# Shaping a nanobody against UspA

The target is the universal stress protein UspA from Youngiibacter.

Target sequence: MYKKILVATDGSDYSKRAFEVALEMAKRFQSELEILHVIQDYMKGESNVEVRITKEQVEAVSKEIMERTKGEADTGEISITTKTAFGYPASVIIEEANFGFDLVVMGTKGHGPWGGAIMGSVTQRVAGATVCPVLVVK

Starting nanobody, numbered sequentially rather than by an antibody scheme: EVQLVESGGGLVQAGGSLRLFCAASGFTFSDYSMAWLRQAPGKRREWVALILKWGTKIYADSVKDRFTISRDNAKNTVSLQMNSLKPEDTAIYFCARIRRIVYDLWGQGTQVTVSS

Predicted structure:
């Protein structure tokens, strides 16, 4: 029985499909659902704080990513929480999942030039390191 | 060469409209989120609008409902439709590329002047 389900999102169509699958499972198992968006805290410009997106802008973007992930899906009575975190995506997802989650649901990344899904490095690292099952959605 | 070039600035009366354009070259435009910022004389550069690479649009409160950001990935352009312009919108407007959470590429800017 899956009581708590973690869905990782970057706002992509892959993440939206992952959310839809996770939502269907949550309805069937009466699960709580958390949508996690990880912002990679990468500092490339060292010159000037004015050239960074502000914390307020980052939060606004994350809110829009959460809304894009949910789309027009009917969430029903499911308890859905959202969480924005900073760090390296795989590390943050692993850490969150190991705190009481029963399932991680993630989208796949990348396609070969001839079609077909290629599992992304974030998804591979999460699947290899979490203590709970990881469901990868194409 | 990697660059952004703004155009469409000018003088307009209060209440009027302008459309700004930003032409991008030298990089894969569709991979990047883009922004418009502005700087009035003697003021800090401030954010106006963002458009994510997949099209989600986010606005500063001061321009919400008056300005619309758009992108055309086929033409490698970002535009800013500015309606109901006020004298306080007078500024140099800059197009910028966002890489992660940094504005890492800027245009030269285009002047917008709103007269009363």
């Amino acid at each position: 029985m899956y009581k708590k389900i973690l869905v990782a999102t970057d706002g992509s169509d892959y993440s939206k499909r992952a959310f839809e699958v996770a939502l269907e499972m949550a309805k069937r198992f009466q699960s709580e659902l958390e949508i996690l968006h990880v912002i990679q805290d990468y500092m490339k410009g060292e010159s000037n704080v004015e050239v960074r997106i502000t914390k307020e802008q980052v939060e606004a973007v994350s809110k829009e990513i959460m809304e894009r992930t949910k789309g027009e899906a009917d969430t029903g009575e499911i308890s859905i929480t959202t969480k924005t975190a900073f760090g390296y995506p795989a590390s943050v997802i692993i850490e969150e999942a190991n705190f009481g989650f029963d399932l991680v649901v993630m989208g796949t990344k990348g396609h070969g030039p001839w079609g077909g899904a290629i599992m992304g490095s974030v998804t591979q690292r999460v699947a290899g390191a979490t203590v709970c099952p990881v469901l990868v959605v194409k | 060469e990697v660059q952004l070039v703004e155009s469409g600035g000018g003088l307009v009366q209060a209440g009027g409209s302008l459309r700004l354009f930003c032409a991008a070259s030298g990089f894969t435009f569709s991979d990047y989120s883009m922004a418009w910022l502005r700087q009035a004389p003697g003021k800090r550069r401030e954010w106006v609008a963002l458009i994510l690479k997949w099209g989600t649009k986010i606005y500063a409160d001061s321009v919400k409902d008056r300005f619309t950001i758009s992108r055309d990935n086929a033409k490698n352009t970002v535009s800013l439709q500015m309606n109901s312009l006020k004298p306080e919108d007078t500024a140099i407007y800059f197009c910028a590329r966002i890489r992660r959470i940094v504005y890492d590429l800027w245009g030269q800017g285009t002047q917008v002047t709103v007269s009363s």

Nothing here is measured: the structures and the effects on binding are all computed predictions.

## CDR3 and the target loop around Ile53

If we swap in Arg100→Phe + Tyr103→Trp, does the binder hold the target any differently? Yes, its predicted hold weakens. In the starting binder, Arg100 rests against target Tyr42, while Tyr103 lies along target Val51, Arg52 and Ile53 and hydrogen bonds to Gln57 and the Val51 backbone. The new rings may fit these spots poorly, but the mutant has no reliable pose to confirm it.

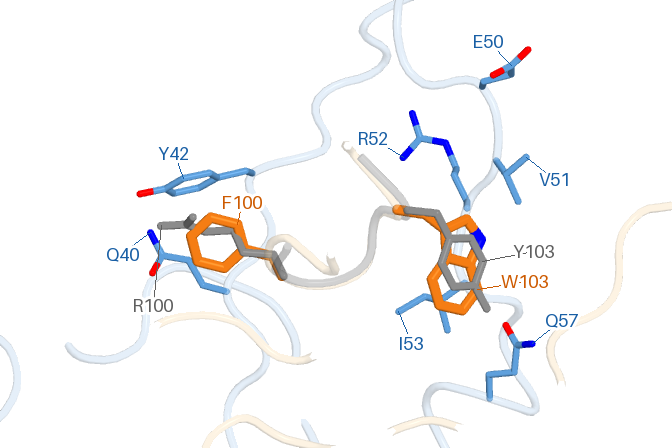
Tyr103→Trp + Arg100→Phe, with old side chains in gray, new ones in orange, and target residues including Tyr42, Val51 and Gln57 in blue. These views use one predicted model apiece and draw its polar contacts as dashes; only those that persist from model to model count as bonds in the text.

Would Ile98→Thr + Tyr103→Phe be preferred over the running best? No, the starting design is predicted to bind better. Binder Ile98 touches target Ile53, a greasy partner for the more polar threonine, and phenylalanine lacks the hydroxyl that probably links Tyr103 to target Gln57. Either could matter, and the new contacts are uncertain.

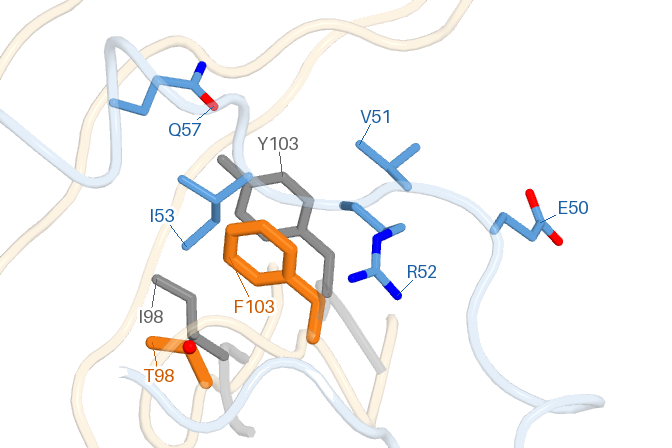
Tyr103→Phe + Ile98→Thr beside target Val51, Ile53 and Gln57.

Will the target be bound less tightly after Arg99→Lys + Tyr103→Trp? Yes, less tightly, according to the prediction. Binder Arg99 has no steady contact and lysine keeps its charge, so suspicion falls on the bulkier ring at 103. Without a dependable pose, that remains an inference.

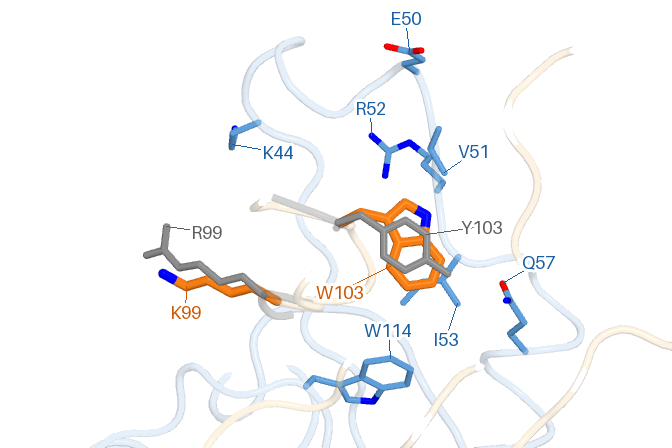
Tyr103→Trp + Arg99→Lys with target Val51, Gln57 and Trp114.

Is the effect of Trp54→Thr + Tyr103→Val on affinity positive, negative, or null? Negative, as modelled. Binder Trp54, in CDR2, leans on target Gly11 and Arg68, and Tyr103 covers target Val51 through Ile53. Short, branched side chains probably cannot span the same surfaces, and no clear binding arrangement emerges.

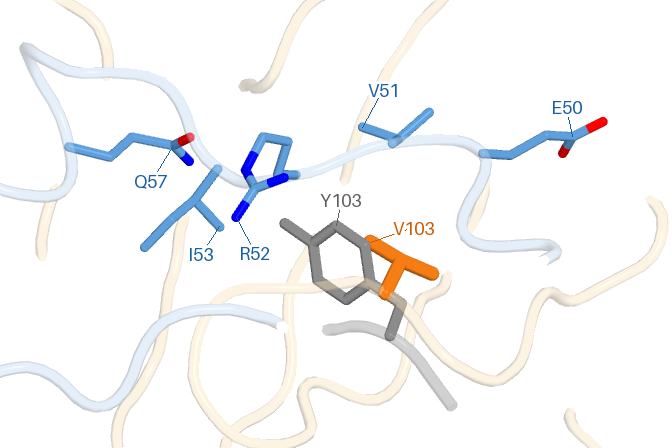
Tyr103→Val next to target Val51, Arg52 and Ile53.

Does Arg99→Glu + Arg100→Val disrupt the binder's association with the target? Yes, predicted association suffers. The mutant reverses the charge at 99 and shortens the side chain that reaches target Tyr42. Its placement is uncertain, so the contacts cannot say which matters more.

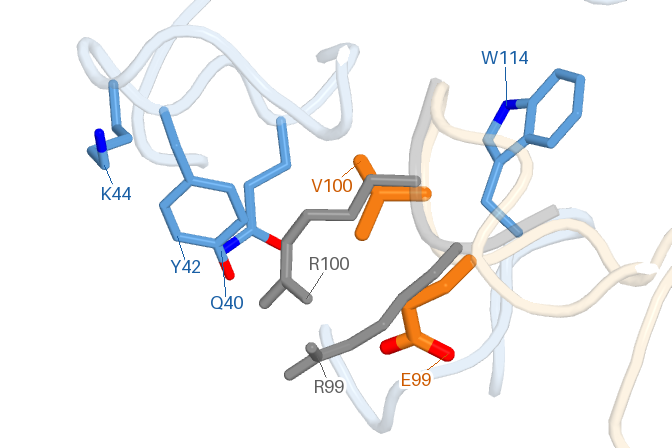
Arg100→Val + Arg99→Glu near target Tyr42, Lys44 and Trp114.

How would binding shift if the binder took on Ile58→Asp + Ile101→Val? It is expected to weaken, so the starting design remains the running best. Binder Ile58 sits on target Ala60, Val61 and Glu64, where aspartate would face nonpolar groups and a like charge. Valine also trims Ile101, which touches target Arg52 and pairs with the Ile53 backbone. Both are plausible costs, though the mutant's pose is unresolved.

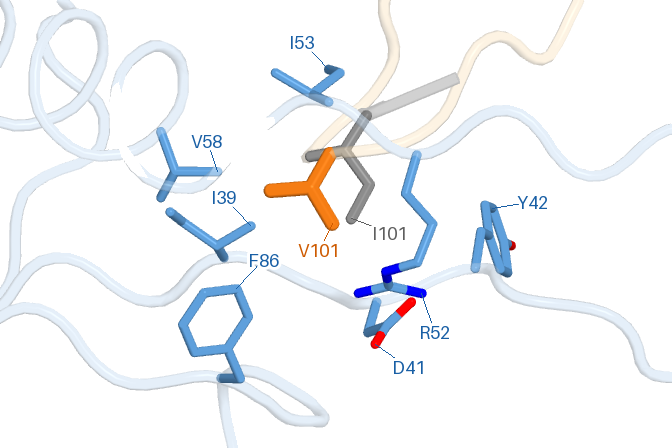
Ile101→Val among target Ile39, Arg52, Ile53 and Phe86.

## CDR1, CDR2 and the target loop around Pro113

With Lys53→Asn + Ile98→Val, does the binder hold the target any differently? Yes, it is predicted to hold on far better, and this becomes the running best. Binder Lys53 has no steady partner, whereas Asn53 hydrogen bonds to the backbone of target His111 and Gly112, a job that suits a short amide. Val98 keeps the contact with target Ile53.

Elsewhere, binder Asp31 now meets target His111, Leu52 reaches target Pro113, and Trp54 hydrogen bonds to target Glu64, while Ile58 eases off the target helix. Asparagine looks like the main contributor, but neither change is tested alone.

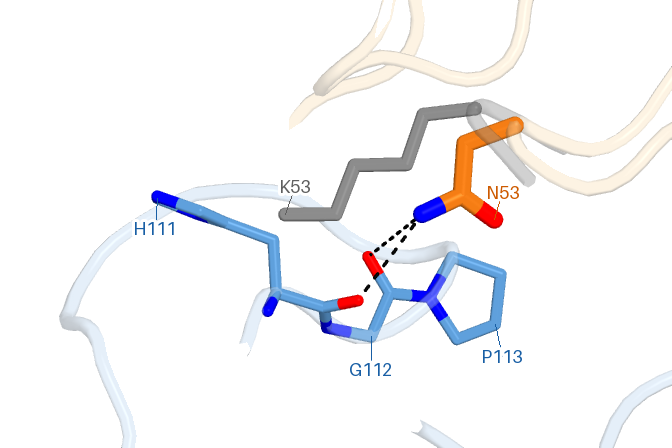
Lys53→Asn beside target His111, Gly112 and Pro113.

Would Leu52→Glu + Asn53→Ser + Arg99→Ala be preferred for engaging the target? No, the running best is predicted to bind far better. Glutamate puts a charge where binder Leu52 meets nonpolar target Val61 and Pro113, and serine may be too short for asparagine's hydrogen bonds. Binder Arg99 only grazes target Trp114 and Gly116. The mutant cannot be placed reliably, so the blame is hard to divide.

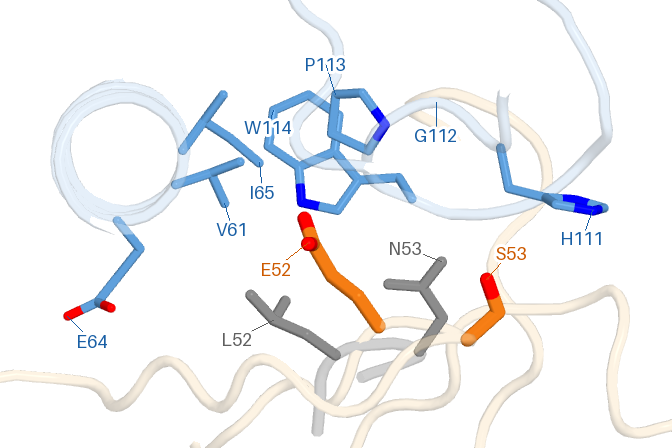
Leu52→Glu + Asn53→Ser with target Val61, His111 and Pro113.

Will the target be bound less tightly after Ser33→Trp + Val102→Ile? Yes, much less tightly in the prediction, with no trustworthy pose. Binder Ser33 hydrogen bonds to the backbone of target Pro113, and tryptophan would probably lose that bond and crowd the loop. Enlarging Val102, against target Tyr42, seems milder but may contribute.

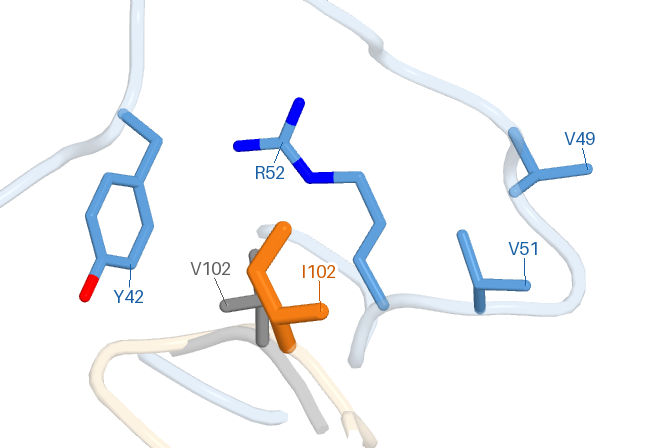
Val102→Ile near target Tyr42, Val51 and Arg52.

Is the effect of Ser33→Val + Trp54→Leu on affinity positive, negative, or null? The computed effect is strongly negative. Valine has no hydroxyl to offer target Pro113. Binder Trp54 now spreads across target Gly11, Glu64, Ile65, Arg68 and Pro113, and leucine has neither its broad face nor a ring NH for Glu64. Those losses may explain why no convincing complex forms.

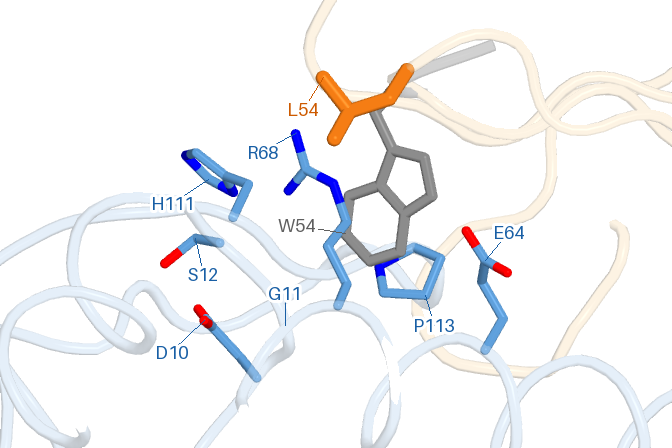
Trp54→Leu, overlaid on the earlier design's pose, with target Gly11, Glu64, Arg68 and Pro113.

## The target helix and the surface under CDR3

Does Ile58→Ser + Ile101→Leu + Tyr103→Gly disrupt association? Yes, severely, as modelled. Binder Ile58 only brushes the target helix, and leucine preserves the greasy character of Ile101. Glycine, however, removes the whole side chain covering target Val51, Arg52 and Ile53. That is the likeliest cost, although the mutant's contacts are unknown.

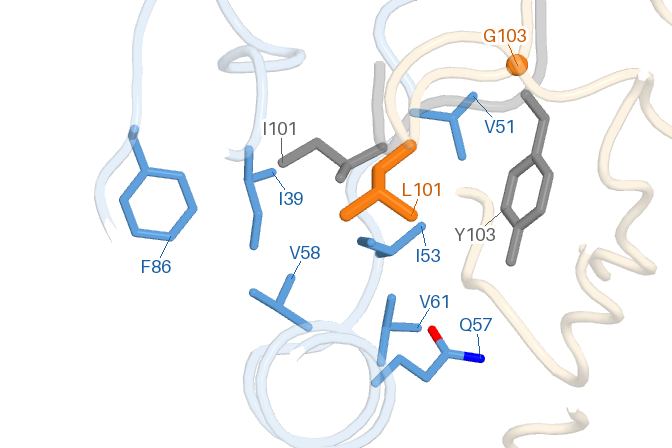
Ile101→Leu + Tyr103→Gly among target Ile39, Val51, Ile53 and Phe86.

How would binding shift with Thr56→Asp + Val98→Leu? It is predicted to weaken. Binder Thr56 hydrogen bonds to target Glu64, whereas Asp56 sets a negative charge beside it. Binder Trp54 also loses its bond to that glutamate, and Ile101 leaves target Ile39. There are gains: Leu98 reaches target Trp114 as well as Ile53, binder Ile58 returns to the helix, and Arg100 meets target Tyr42. Repulsion and lost hydrogen bonds appear to outweigh the extra packing.

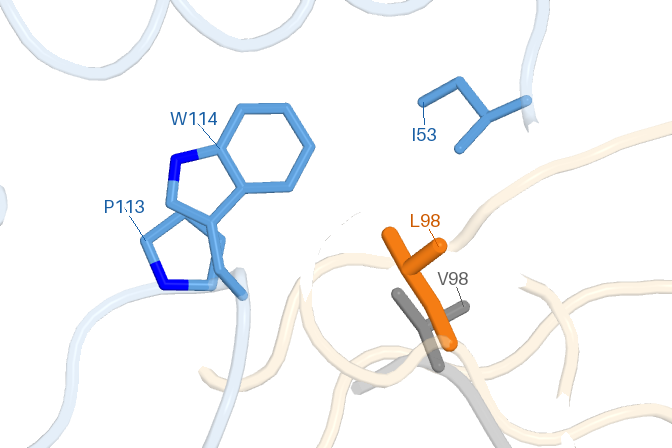
Val98→Leu beside target Ile53, Pro113 and Trp114.

If we swap in Arg100→Lys + Ile101→Lys, does the binder hold on any differently? Yes, it loses much of its predicted hold and has no settled pose. Binder Arg100 touches target Gln40 and bonds backbone to backbone with target Trp114, which lysine could also do. Ile101 nestles among target Ile39, Asp41, Ile53 and Trp114, a largely nonpolar site where a charge is probably costly despite the nearby aspartate.

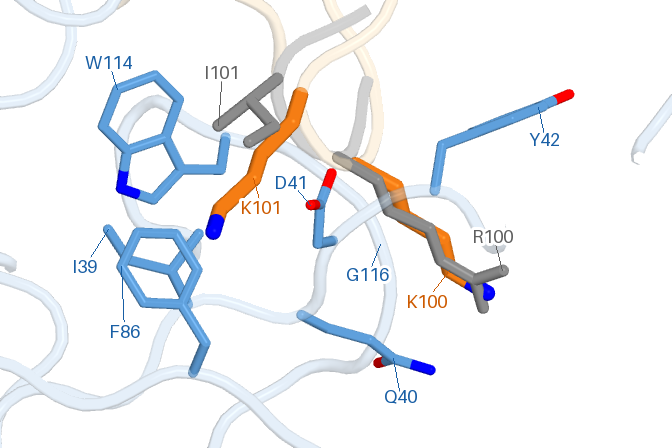
Ile101→Lys + Arg100→Lys, overlaid on the earlier design's pose, with target Ile39, Gln40, Asp41 and Trp114.

## The target loops around Tyr42 and Trp114

Would Tyr32→Phe + Leu52→Trp + Arg99→Ser be preferred over the running best? No, its predicted binding is far worse. Binder Tyr32 lies against target Gly115 and keeps its ring as phenylalanine, while Arg99 is scarcely engaged. Tryptophan may be too large for the place Leu52 occupies against target Val61 and Pro113, but no firm structure backs this up.

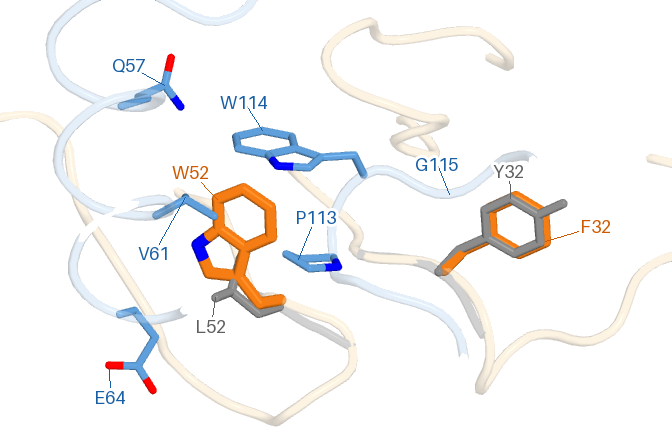
Leu52→Trp + Tyr32→Phe, overlaid on the earlier design's pose, with target Val61, Pro113 and Gly115.

Will the target be bound less tightly after Arg99→Leu + Ile101→Leu? No, the prediction is tighter binding, and both changes are carried forward. Binder Leu99 settles against target Gly115, where arginine only skims the loop. Leu101 keeps isoleucine's contacts and adds target Phe86, perhaps because it branches farther from the backbone. Between them, Arg100 gains target Asp41 and Tyr42. Leu101 also appears in the earlier mutant with Gly103, which suggests that its companions cause the loss there.

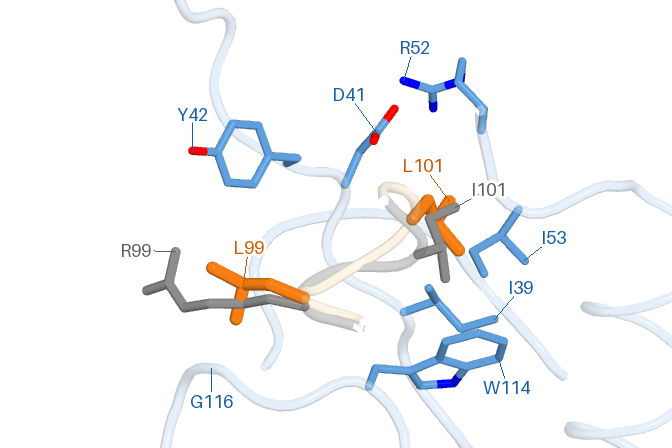
Ile101→Leu + Arg99→Leu among target Ile39, Tyr42, Ile53 and Trp114.

Is the effect of Ser30→Lys + Asp31→Tyr + Arg100→Gly on affinity positive, negative, or null? Positive, as computed, and this becomes the running best. Binder position 30 has no steady contact either way. Tyr31 stays on target His111, now offering an aromatic ring. Gly100 gives up packing against target Gln40, Asp41 and Tyr42 but keeps the backbone bond to Trp114.

Nearby, binder Val102 trades target Tyr42 for Met43, and Leu101 leaves target Trp114. Glycine may let CDR3 relax, but the contacts alone do not explain the gain.

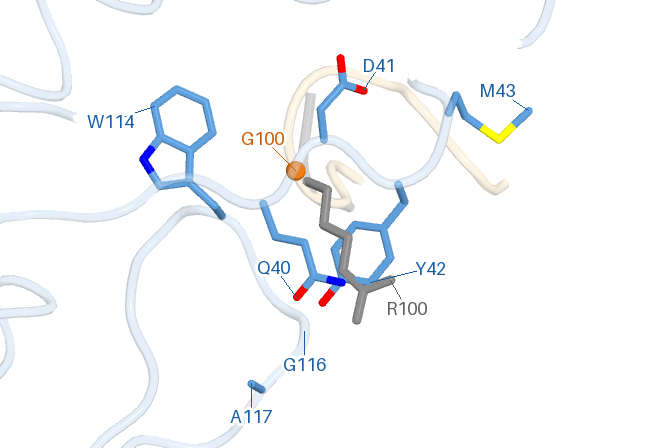
Arg100→Gly near target Gln40, Tyr42, Met43 and Trp114.

Does Asn53→Gly + Trp54→Leu disrupt association? Yes, predicted association falls sharply, and the running best stays. Glycine removes the amide that bonds to target His111 and Gly112, while leucine shrinks the side chain bridging target Pro113 and the helix. No well-defined pose results, consistent with this part of CDR2 acting as an anchor.

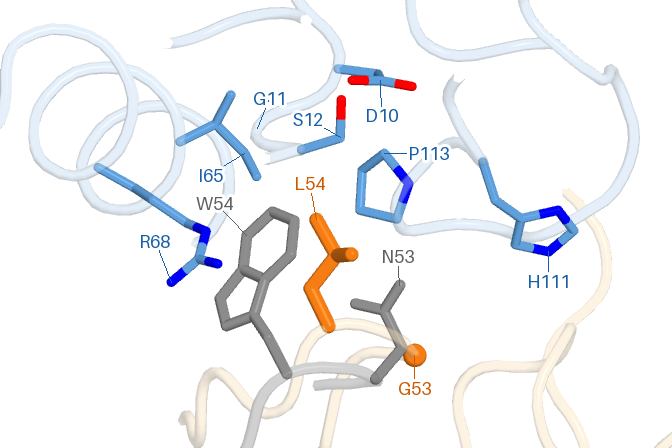
Trp54→Leu + Asn53→Gly with target Gly11, Arg68, His111 and Pro113.

## The whole interface

The overall best carries Ser30→Lys + Asp31→Tyr + Lys53→Asn + Ile98→Val + Arg99→Leu + Arg100→Gly + Ile101→Leu. Its interface is confidently modelled, and it is predicted to bind far better than the starting design.

Final sequence: EVQLVESGGGLVQAGGSLRLFCAASGFTFKYYSMAWLRQAPGKRREWVALILNWGTKIYADSVKDRFTISRDNAKNTVSLQMNSLKPEDTAIYFCARVLGLVYDLWGQGTQVTVSS

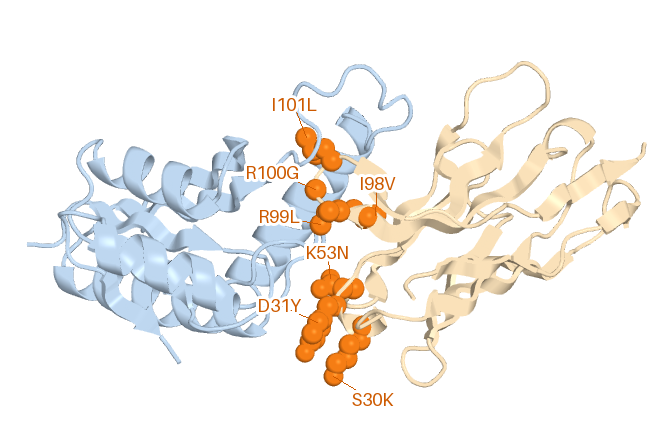
The final complex, with the target in pale blue, the binder in pale orange, and side chains that differ from the start as orange spheres.

The predictions favor small hydrogen bond donors facing the target backbone from His111 to Pro113, namely binder Ser33 and Asn53, with Tyr31 alongside. Toward the target helix, they favor a medium nonpolar side chain at binder position 52, tryptophan at 54, and a neutral partner for target Glu64 at 56.

In CDR3, they favor aliphatic side chains at 98, 99, 101 and 102, and tyrosine at 103 to cover target Val51 through Ile53 and bond to Gln57. Binder positions 100 and 101 pair their backbones with target Trp114 and Ile53, and glycine suffices at 100. The binder's framework adds support, with Arg45 and Trp106 on target Val51 and Trp47 on target Gln57.

Because every mutant combines changes, the warnings are inferences. The predictions disfavor acidic residues at binder positions 52, 56 and 58, lysine at 101, tryptophan at 33 or 52, and smaller side chains at 53 or 54. Every mutant that replaces Tyr103 fares worse, even when another aromatic ring takes its place.